# Reading an Interface, Mutation by Mutation: A Minibinder Against Immunity Protein 8

The target is Immunity protein 8 of a polymorphic toxin system, from the bacterium Blastopirellula marina. Immunity proteins of this kind protect a cell from its own toxins.

Target sequence: MQIEVKESCPNDFLNWDEFAQQPPPDPYDAYGWFHITVGEVGQEAGNDFQVCVATPTAFGRLKALGTIPGILVDWFDAATVRQAIETKVASTKTNTWHQAVDQLRTYMLWEYEGMAGN

The binder is a 92-residue minibinder.

Starting design: MKYEIEIIRDGDRVFILVKDEKGNHYFLYFDKKGDLILRSSESRDGGVKVREILSPERLEKLLNDEELLKKKVIKVVERYKKKYEKYKKKHL

Predicted starting complex, target first:
Amino acid sequence: MQIEVKESCPNDFLNWDEFAQQPPPDPYDAYGWFHITVGEVGQEAGNDFQVCVATPTAFGRLKALGTIPGILVDWFDAATVRQAIETKVASTKTNTWHQAVDQLRTYMLWEYEGMAGN
Amino acid sequence: MKYEIEIIRDGDRVFILVKDEKGNHYFLYFDKKGDLILRSSESRDGGVKVREILSPERLEKLLNDEELLKKKVIKVVERYKKKYEKYKKKHL
């Protein structure tokens, strides 16, 4: 089965356009959280996830905050980050939605994480 | 849609009450980790309905800019309303 990003948004901005207009001071040293909806291709339904995207140089700061980035990028601009998220999600290859969610949860926070017993 | 938003500061804590045009109430606050939490008047158990993870820089901006905080809160409420309506239709 194939899955895809249905919708996405940077948590630290109102939308992707605002992120594109307000790039980080150093795009080689940045991180952020992103809300995404992931679902099966051809279906309207999906689940929500949150993912931390970071440059490798931000790893130490994130570790101090108790966070491991789910996606690494070399350059933290809106287009690169959005493409990295979409590409990694689309690369998921499983037979069932439950298996797809299990793989996504290895690097993202699922909307039901911690609600039904983890 | 129009929202009435009241921001209540209690010491170092911030609470946000949101009322939509239909009279529904949404209660938001920042938890101890700095995540923005939403609870809804449509849930009697008071459970967490949305958790929005924020960077420390974004959190600081929101706590110091009420107009920006209102915009963020509206976005979170609208995301929840969309999911809640979808859930109700499926289970009716």

Structures and binding effects here are all estimates from a structure prediction model; nothing has been measured.

In the starting model, two parts of the binder meet the target. The first runs from strand 5 through a loop into helix 1. Here the backbones of Arg51 and Ile53 hydrogen-bond to target Gln50, Ile53 also packs against target Trp33, and Ser55 and Arg58 hold target Asp12. The second is helix 2, rich in lysine: Lys75 packs on target Cys9, Arg79 lies on target His35, and Lys82 and Lys83 form salt bridges with target Glu7 and Glu111.

## 1. Pro56→Ala / His91→Phe

Pro56, at the start of helix 1, makes only slight contact with target Tyr31. His91, in the C-terminal loop, has no lasting contact. The double mutant is more likely to bind, by the model, and both mutations are carried forward. Ala56 now makes a backbone hydrogen bond to Tyr31, while Phe91 still touches nothing steadily. Proline has less capacity for backbone hydrogen bonding, which may explain part of the gain, though the pair was not separated.

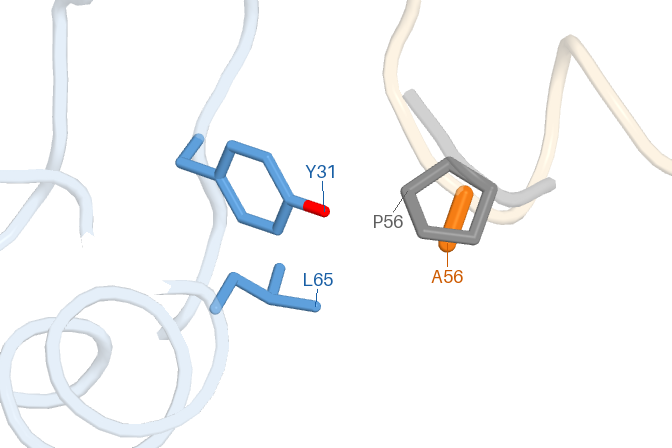
Pro56→Ala beside target Tyr31 and Leu65, with the old side chain gray, the new one orange and the target's residues blue. Here and below, any dashes link polar atoms that lie close in one sampled model; a bond that most other predictions lack is treated as absent in the text.

## 2. Glu52→Asp / Arg79→Lys

Glu52, on strand 5, packs on target Asn11, and Arg79, on helix 2, packs on target His35. Both mutations keep the charge and change the side chain's size or shape. The result is a large predicted loss, and the best design so far stands. The model settles on no clear bound arrangement, so the new contacts can't be read. One possibility is that the shorter aspartate reaches Asn11 less well.

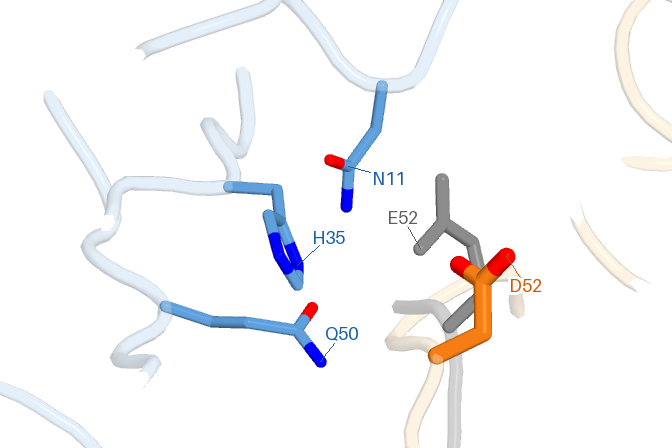
Glu52→Asp with target Asn11, His35 and Gln50.

## 3. Ala56→Pro / Lys83→Met

This mutant puts proline back at position 56, where Ala56 has its backbone hydrogen bond to target Tyr31. It also replaces Lys83, on helix 2, which forms salt bridges with target Asp48 and Glu111. The pair is predicted to impair binding and is dropped. The bound arrangement is again unclear. Methionine has no charge to offer those two acids, a plausible cost, but the proline may matter as much.

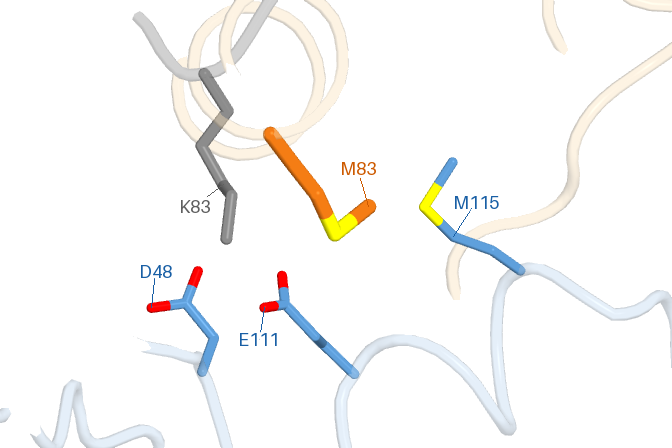
Lys83→Met with target Asp48, Glu111 and Met115.

## 4. Glu52→Lys / Lys82→Arg

Glu52 packs on target Asn11; Lys82, on helix 2, forms a salt bridge with target Glu7. The first mutation reverses a charge, while the second keeps one. Binding is predicted to diminish greatly, so neither mutation is kept. Arginine could in principle still pair with Glu7, but the model gives no reliable view of either new side chain, and the contacts do not explain the size of the drop.

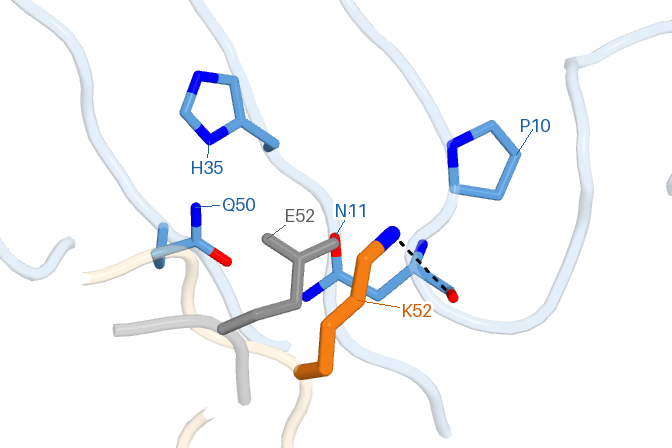
Glu52→Lys with target Pro10, Asn11, His35 and Gln50.

## 5. Ile53→Glu / Lys83→Arg

Ile53 sits in the loop after strand 5. Its backbone hydrogen-bonds to target Asn11 and Gln50, and it packs on target Trp33 and Gln50. Lys83 still has its salt bridges with Asp48 and Glu111. The double mutant is far less likely to bind, by the model, and is set aside. No clear arrangement emerges. A charged glutamate is probably a poor substitute for a greasy isoleucine beside the aromatic Trp33.

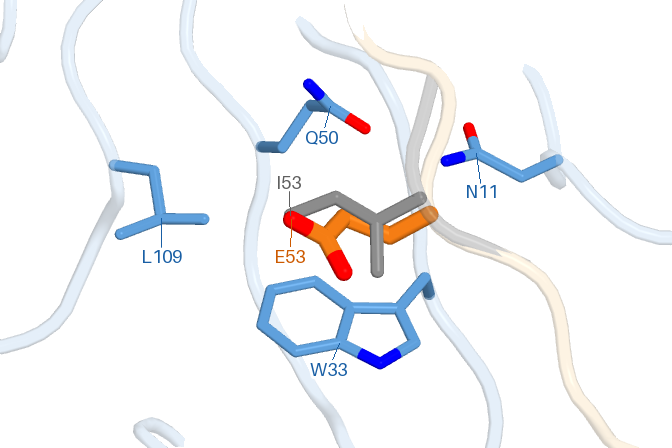
Ile53→Glu with target Asn11, Trp33, Gln50 and Leu109.

## 6. Lys82→Glu / Lys83→Glu

Two neighboring lysines on helix 2 become acids. Lys82 pairs with target Glu7, and Lys83 with target Asp48 and Glu111. The change is expected to reduce affinity, and the best design so far keeps both lysines. Though the new contacts are not resolved, the likely reason is simple: negative side chains now face negative target residues.

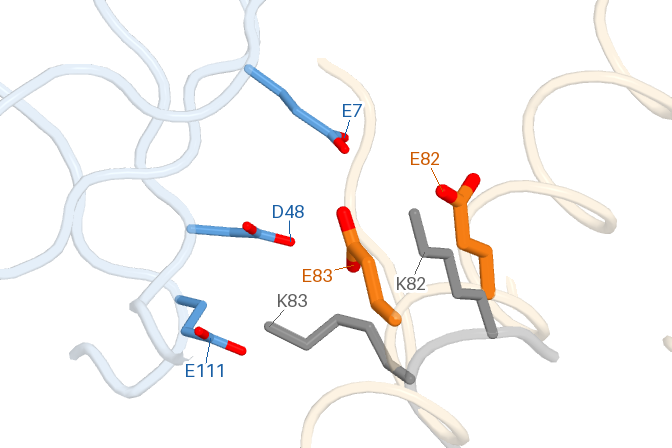
Lys83→Glu and Lys82→Glu with target Glu7, Asp48 and Glu111.

## 7. Arg58→Tyr / Lys75→Asp / Arg79→Ser

Arg58, on helix 1, packs on target Asp12, hydrogen-bonds to its backbone and forms a salt bridge with target Glu18. On helix 2, Lys75 packs on Cys9 and hydrogen-bonds to the backbones of Phe13 and Leu14, while Arg79 packs on His35. The triple mutant brings a predicted loss and goes no further. Its bound arrangement is uncertain. Three positive charges disappear near an acidic patch, which may well hurt, but no single mutation can be blamed.

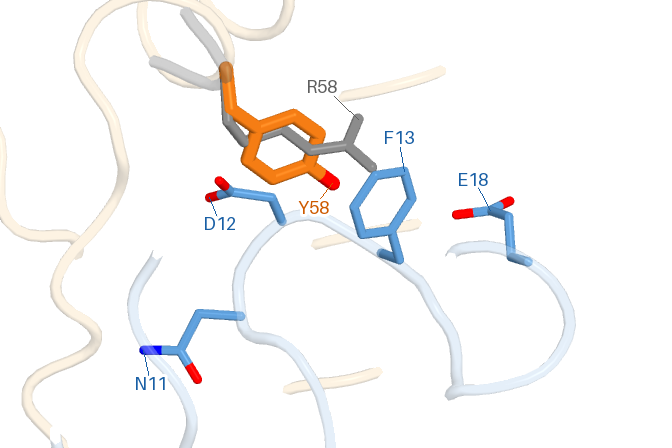
Arg58→Tyr with target Asn11, Asp12, Phe13 and Glu18.

## 8. Val50→Lys / Lys72→His

Val50, on strand 5, only brushes target Met115. Lys72, on helix 2, hydrogen-bonds to the backbone of target Asn11. This mutant shows a large predicted gain and becomes the best design so far, with both mutations carried forward. Lys50 forms a new salt bridge with target Glu111, while His72 keeps just a light touch on Asn11 and Leu14. The new charge pairing is the likelier source of the gain, though the two were not tested apart.

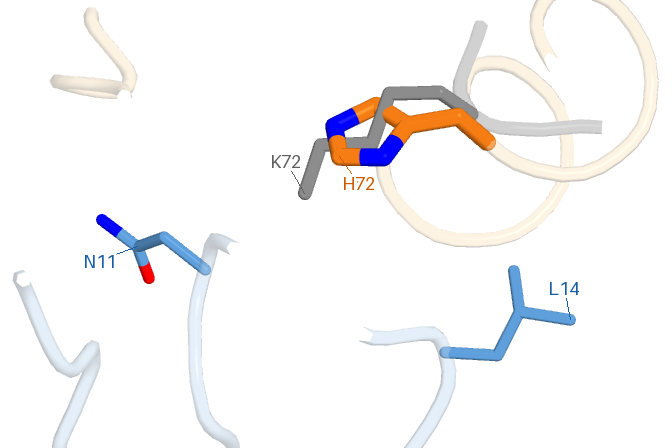
Lys72→His with target Asn11 and Leu14.

## 9. Gly47→Lys / Val48→Phe / Arg58→Phe

Gly47 and Val48 share a loop before strand 5; the first has no steady contact and the second grazes target Met115. Arg58 packs on Asp12 and hydrogen-bonds to its backbone. Together the mutations are predicted to diminish binding, and none is retained. Phe48 does pack on Met115, and Phe58 still packs on Asp12, but the hydrogen bond is gone, as is Lys71's packing on target Leu14. Phenylalanine's nonpolar side chain can't replace arginine's polar contacts, a probable part of the loss.

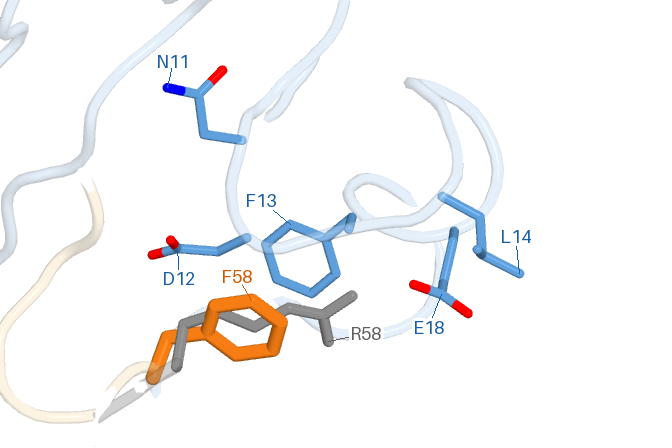
Arg58→Phe with target Asn11, Asp12, Phe13, Leu14 and Glu18.

## 10. Leu54→Asn / Ser55→His / Lys83→Ser

Leu54 packs on target Asn11. Its loop neighbor Ser55 hydrogen-bonds to Asp12 through both backbone and side chain, and packs on Tyr31. Lys83 packs on Asp48 and pairs with Asp48 and Glu111. The model predicts a large loss, so the previous design stays. The binder shifts on the target. Asn54 has only light contact, His55 packs but loses the hydrogen bonds, and Ser83 keeps one hydrogen bond to Glu111. New contacts from Arg58 and Leu68 do not make up for this, perhaps because the bulkier histidine fits poorly.

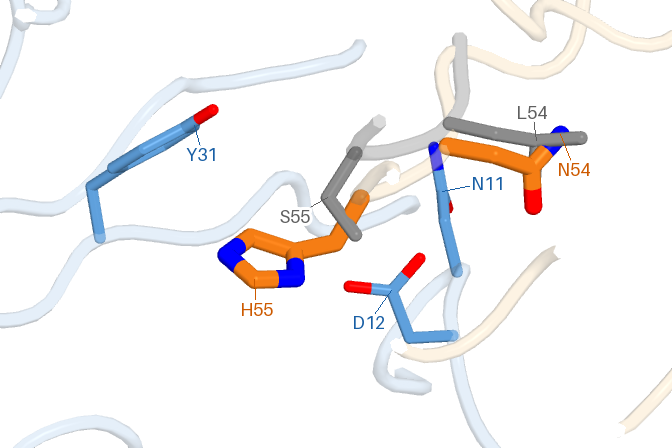
Ser55→His and Leu54→Asn with target Asn11, Asp12 and Tyr31.

## 11. Arg51→Glu / Ser55→Thr / Lys83→Phe

Arg51, on strand 5, hydrogen-bonds to target Gln50 through its backbone. Ser55 holds Asp12 and packs on Tyr31, and Lys83 has its contacts with Asp48 and Glu111. The triple mutant is predicted to improve binding, and all three mutations are carried forward. Glu51 keeps the backbone bond, and Thr55 keeps Ser55's contacts while also packing on Asp12. Phe83 gives up the salt bridges but packs on target Thr37, Gly46, Asn47 and Asp48. That broader packing may outweigh the lost charge pairing, though credit belongs to the trio.

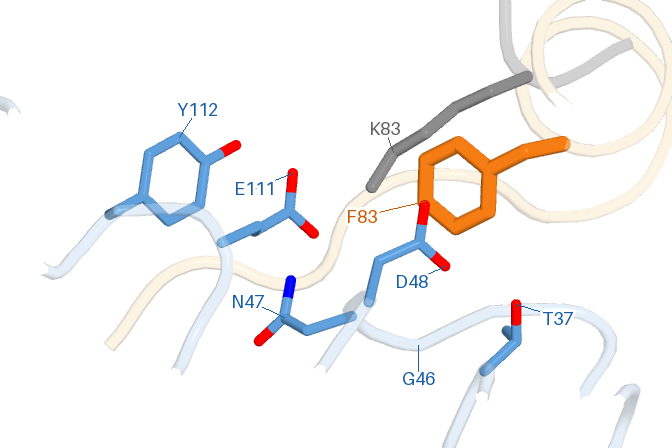
Lys83→Phe with target Thr37, Gly46, Asn47, Asp48, Glu111 and Tyr112.

## 12. Arg58→Phe / Lys90→Glu

Arg58 again packs on Asp12 and hydrogen-bonds to its backbone. Lys90, in the C-terminal loop, forms a salt bridge with target Glu40, packs on Ala45, Gly46 and Trp97, and has backbone hydrogen bonds to Gly46 and Asn47. This mutant is expected to have much lower affinity and is rejected. The binder shifts: Phe58 still packs on Asp12, but Glu90 has no steady contact, and Lys50 loses its salt bridge with Glu111. A negative residue at 90 would tend to repel Glu40.

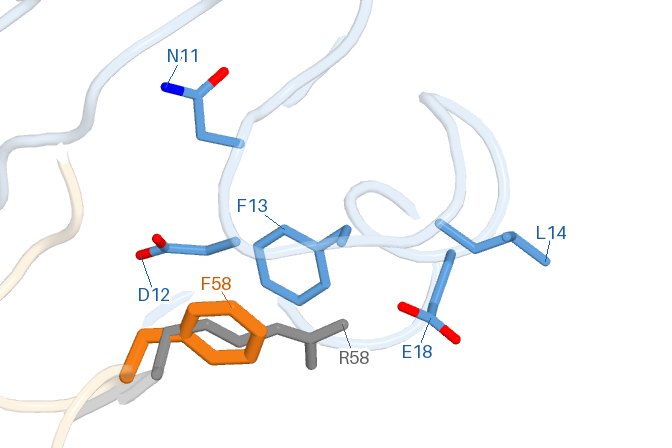
Arg58→Phe with target Asn11, Asp12, Phe13, Leu14 and Glu18.

## 13. Gly47→Lys / Lys86→Arg / Lys90→Glu

Gly47 touches nothing steadily, Lys86 on helix 2 lightly meets target Glu44, and Lys90 has the same contacts as before. A large predicted loss follows, and the best design so far is unchanged. The binder now docks differently; Lys47 packs on Glu7, while Arg86 and Glu90 have no lasting contact. Charge reversal at 90 is again a reasonable suspect, but not an isolated one.

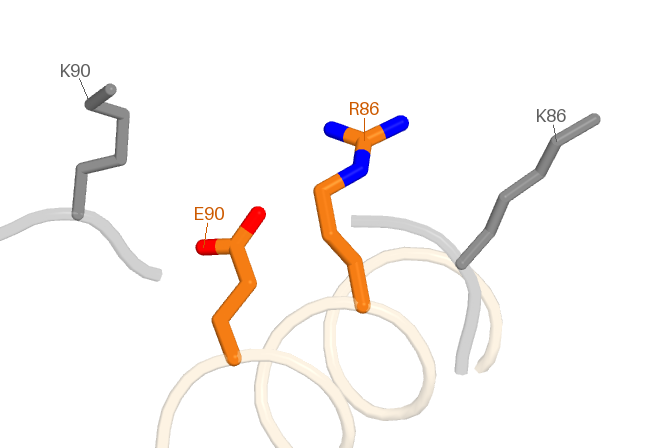
Lys90→Glu and Lys86→Arg, with the old binder laid onto the new pose and no target residue close enough to be drawn.

## 14. Arg58→Phe / Leu59→Glu

Arg58 has its usual hold on Asp12, while neighboring Leu59 has no steady target contact. The double mutant is predicted to bind far less well, and neither mutation is adopted. The binder takes up a different position in which neither new residue has a lasting contact. Losing arginine's polar contacts may contribute; the contacts don't show what Glu59 does.

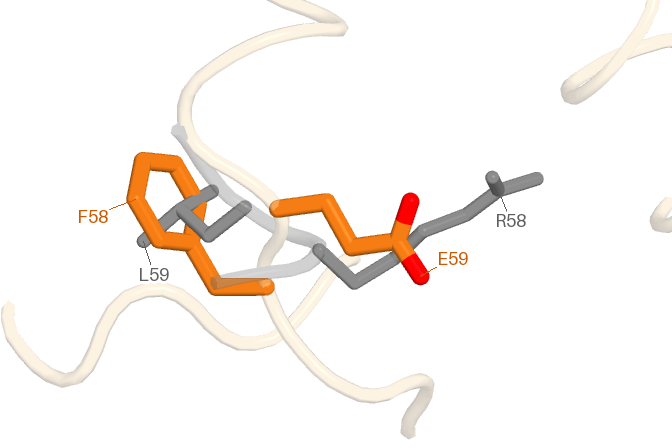
Arg58→Phe and Leu59→Glu, with the old binder laid onto the new pose and no target residue close enough to be drawn.

## 15. Lys82→Glu / Lys88→Arg / Leu92→Phe

Lys82 packs on and pairs with target Glu7. In the C-terminal loop, Lys88 shares backbone hydrogen bonds with Glu44 and Gly46, and Leu92 packs on His98, Val101 and Trp110. By the model, this mutant is much less likely to bind, so it is discarded. The docking changes and all three new residues lose steady contact. Repulsion between Glu82 and Glu7 is one likely factor.

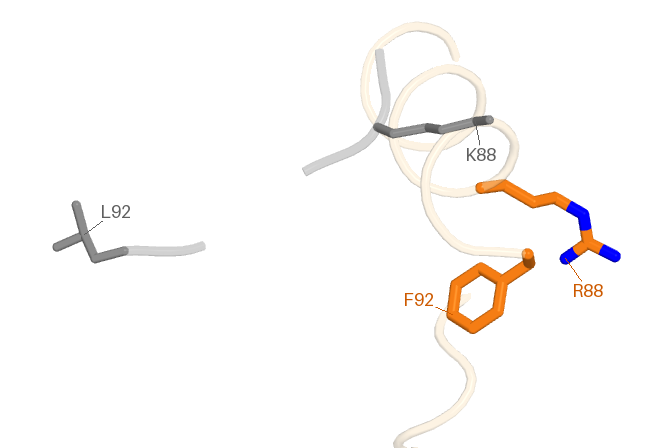
Lys88→Arg and Leu92→Phe, with the old binder laid onto the new pose and no target residue close enough to be drawn.

## 16. Phe83→Met / Lys90→Glu

Phe83 packs on Thr37, Gly46, Asn47 and Asp48, and Lys90 has its salt bridge with Glu40 and its neighboring contacts. The pair is predicted to impair binding severely and is not kept. The binder shifts, Met83 only skims Asp48 and Glu111, and Glu90 lightly meets Ala45. Tyr87 also loses its contacts with Lys6 and Glu7. Methionine lacks phenylalanine's aromatic ring, and glutamate has the wrong charge for Glu40; either could matter.

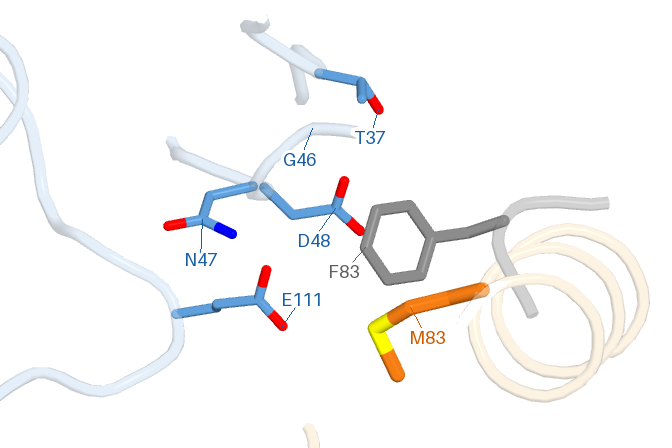
Phe83→Met with target Thr37, Gly46, Asn47, Asp48 and Glu111.

## The best design overall

The best design overall is the mutant from trial 11. It carries Val50→Lys, Arg51→Glu, Ser55→Thr, Pro56→Ala, Lys72→His, Lys83→Phe and His91→Phe, and shows a large predicted gain over the start.

Final design: MKYEIEIIRDGDRVFILVKDEKGNHYFLYFDKKGDLILRSSESRDGGVKKEEILTAERLEKLLNDEELLKKHVIKVVERYKKFYEKYKKKFL

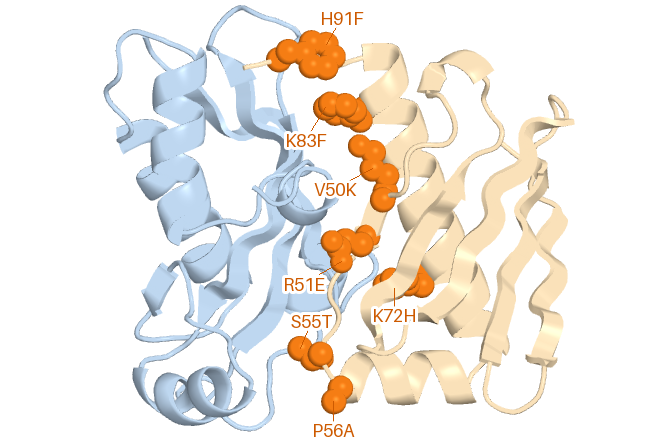
The whole final complex, with the target pale blue, the binder pale orange and the side chains that differ from the start shown as orange spheres.

## What this target wants from a binder

The predictions favor positive side chains facing the target's acids: Lys50 toward Glu111, Lys82 toward Glu7 and Lys90 toward Glu40. Acids at 82 or 90 appear only in losing mutants, always with other mutations, so avoiding them is sensible but not proven. Even Lys82→Arg sits in a losing pair, so charge alone may not be enough.

Around target Asn11 and Asp12, the predictions favor Glu52, a greasy Ile53 against Trp33, a small hydroxyl residue at 55 (serine or, in the best design, threonine), and Arg58. Every mutant replacing Arg58 with tyrosine or phenylalanine loses, though never with that mutation alone. Alanine at 56 looks better than proline, with the same caution.

On helix 2, Lys75 and Arg79 are worth keeping. Position 83 favors phenylalanine, which packs broadly; lysine also served earlier designs, while methionine, arginine, glutamate and serine all appear in losing mutants. In the C-terminal loop, Lys88 and Leu92 make useful modelled contacts, and the one mutant that changes them loses.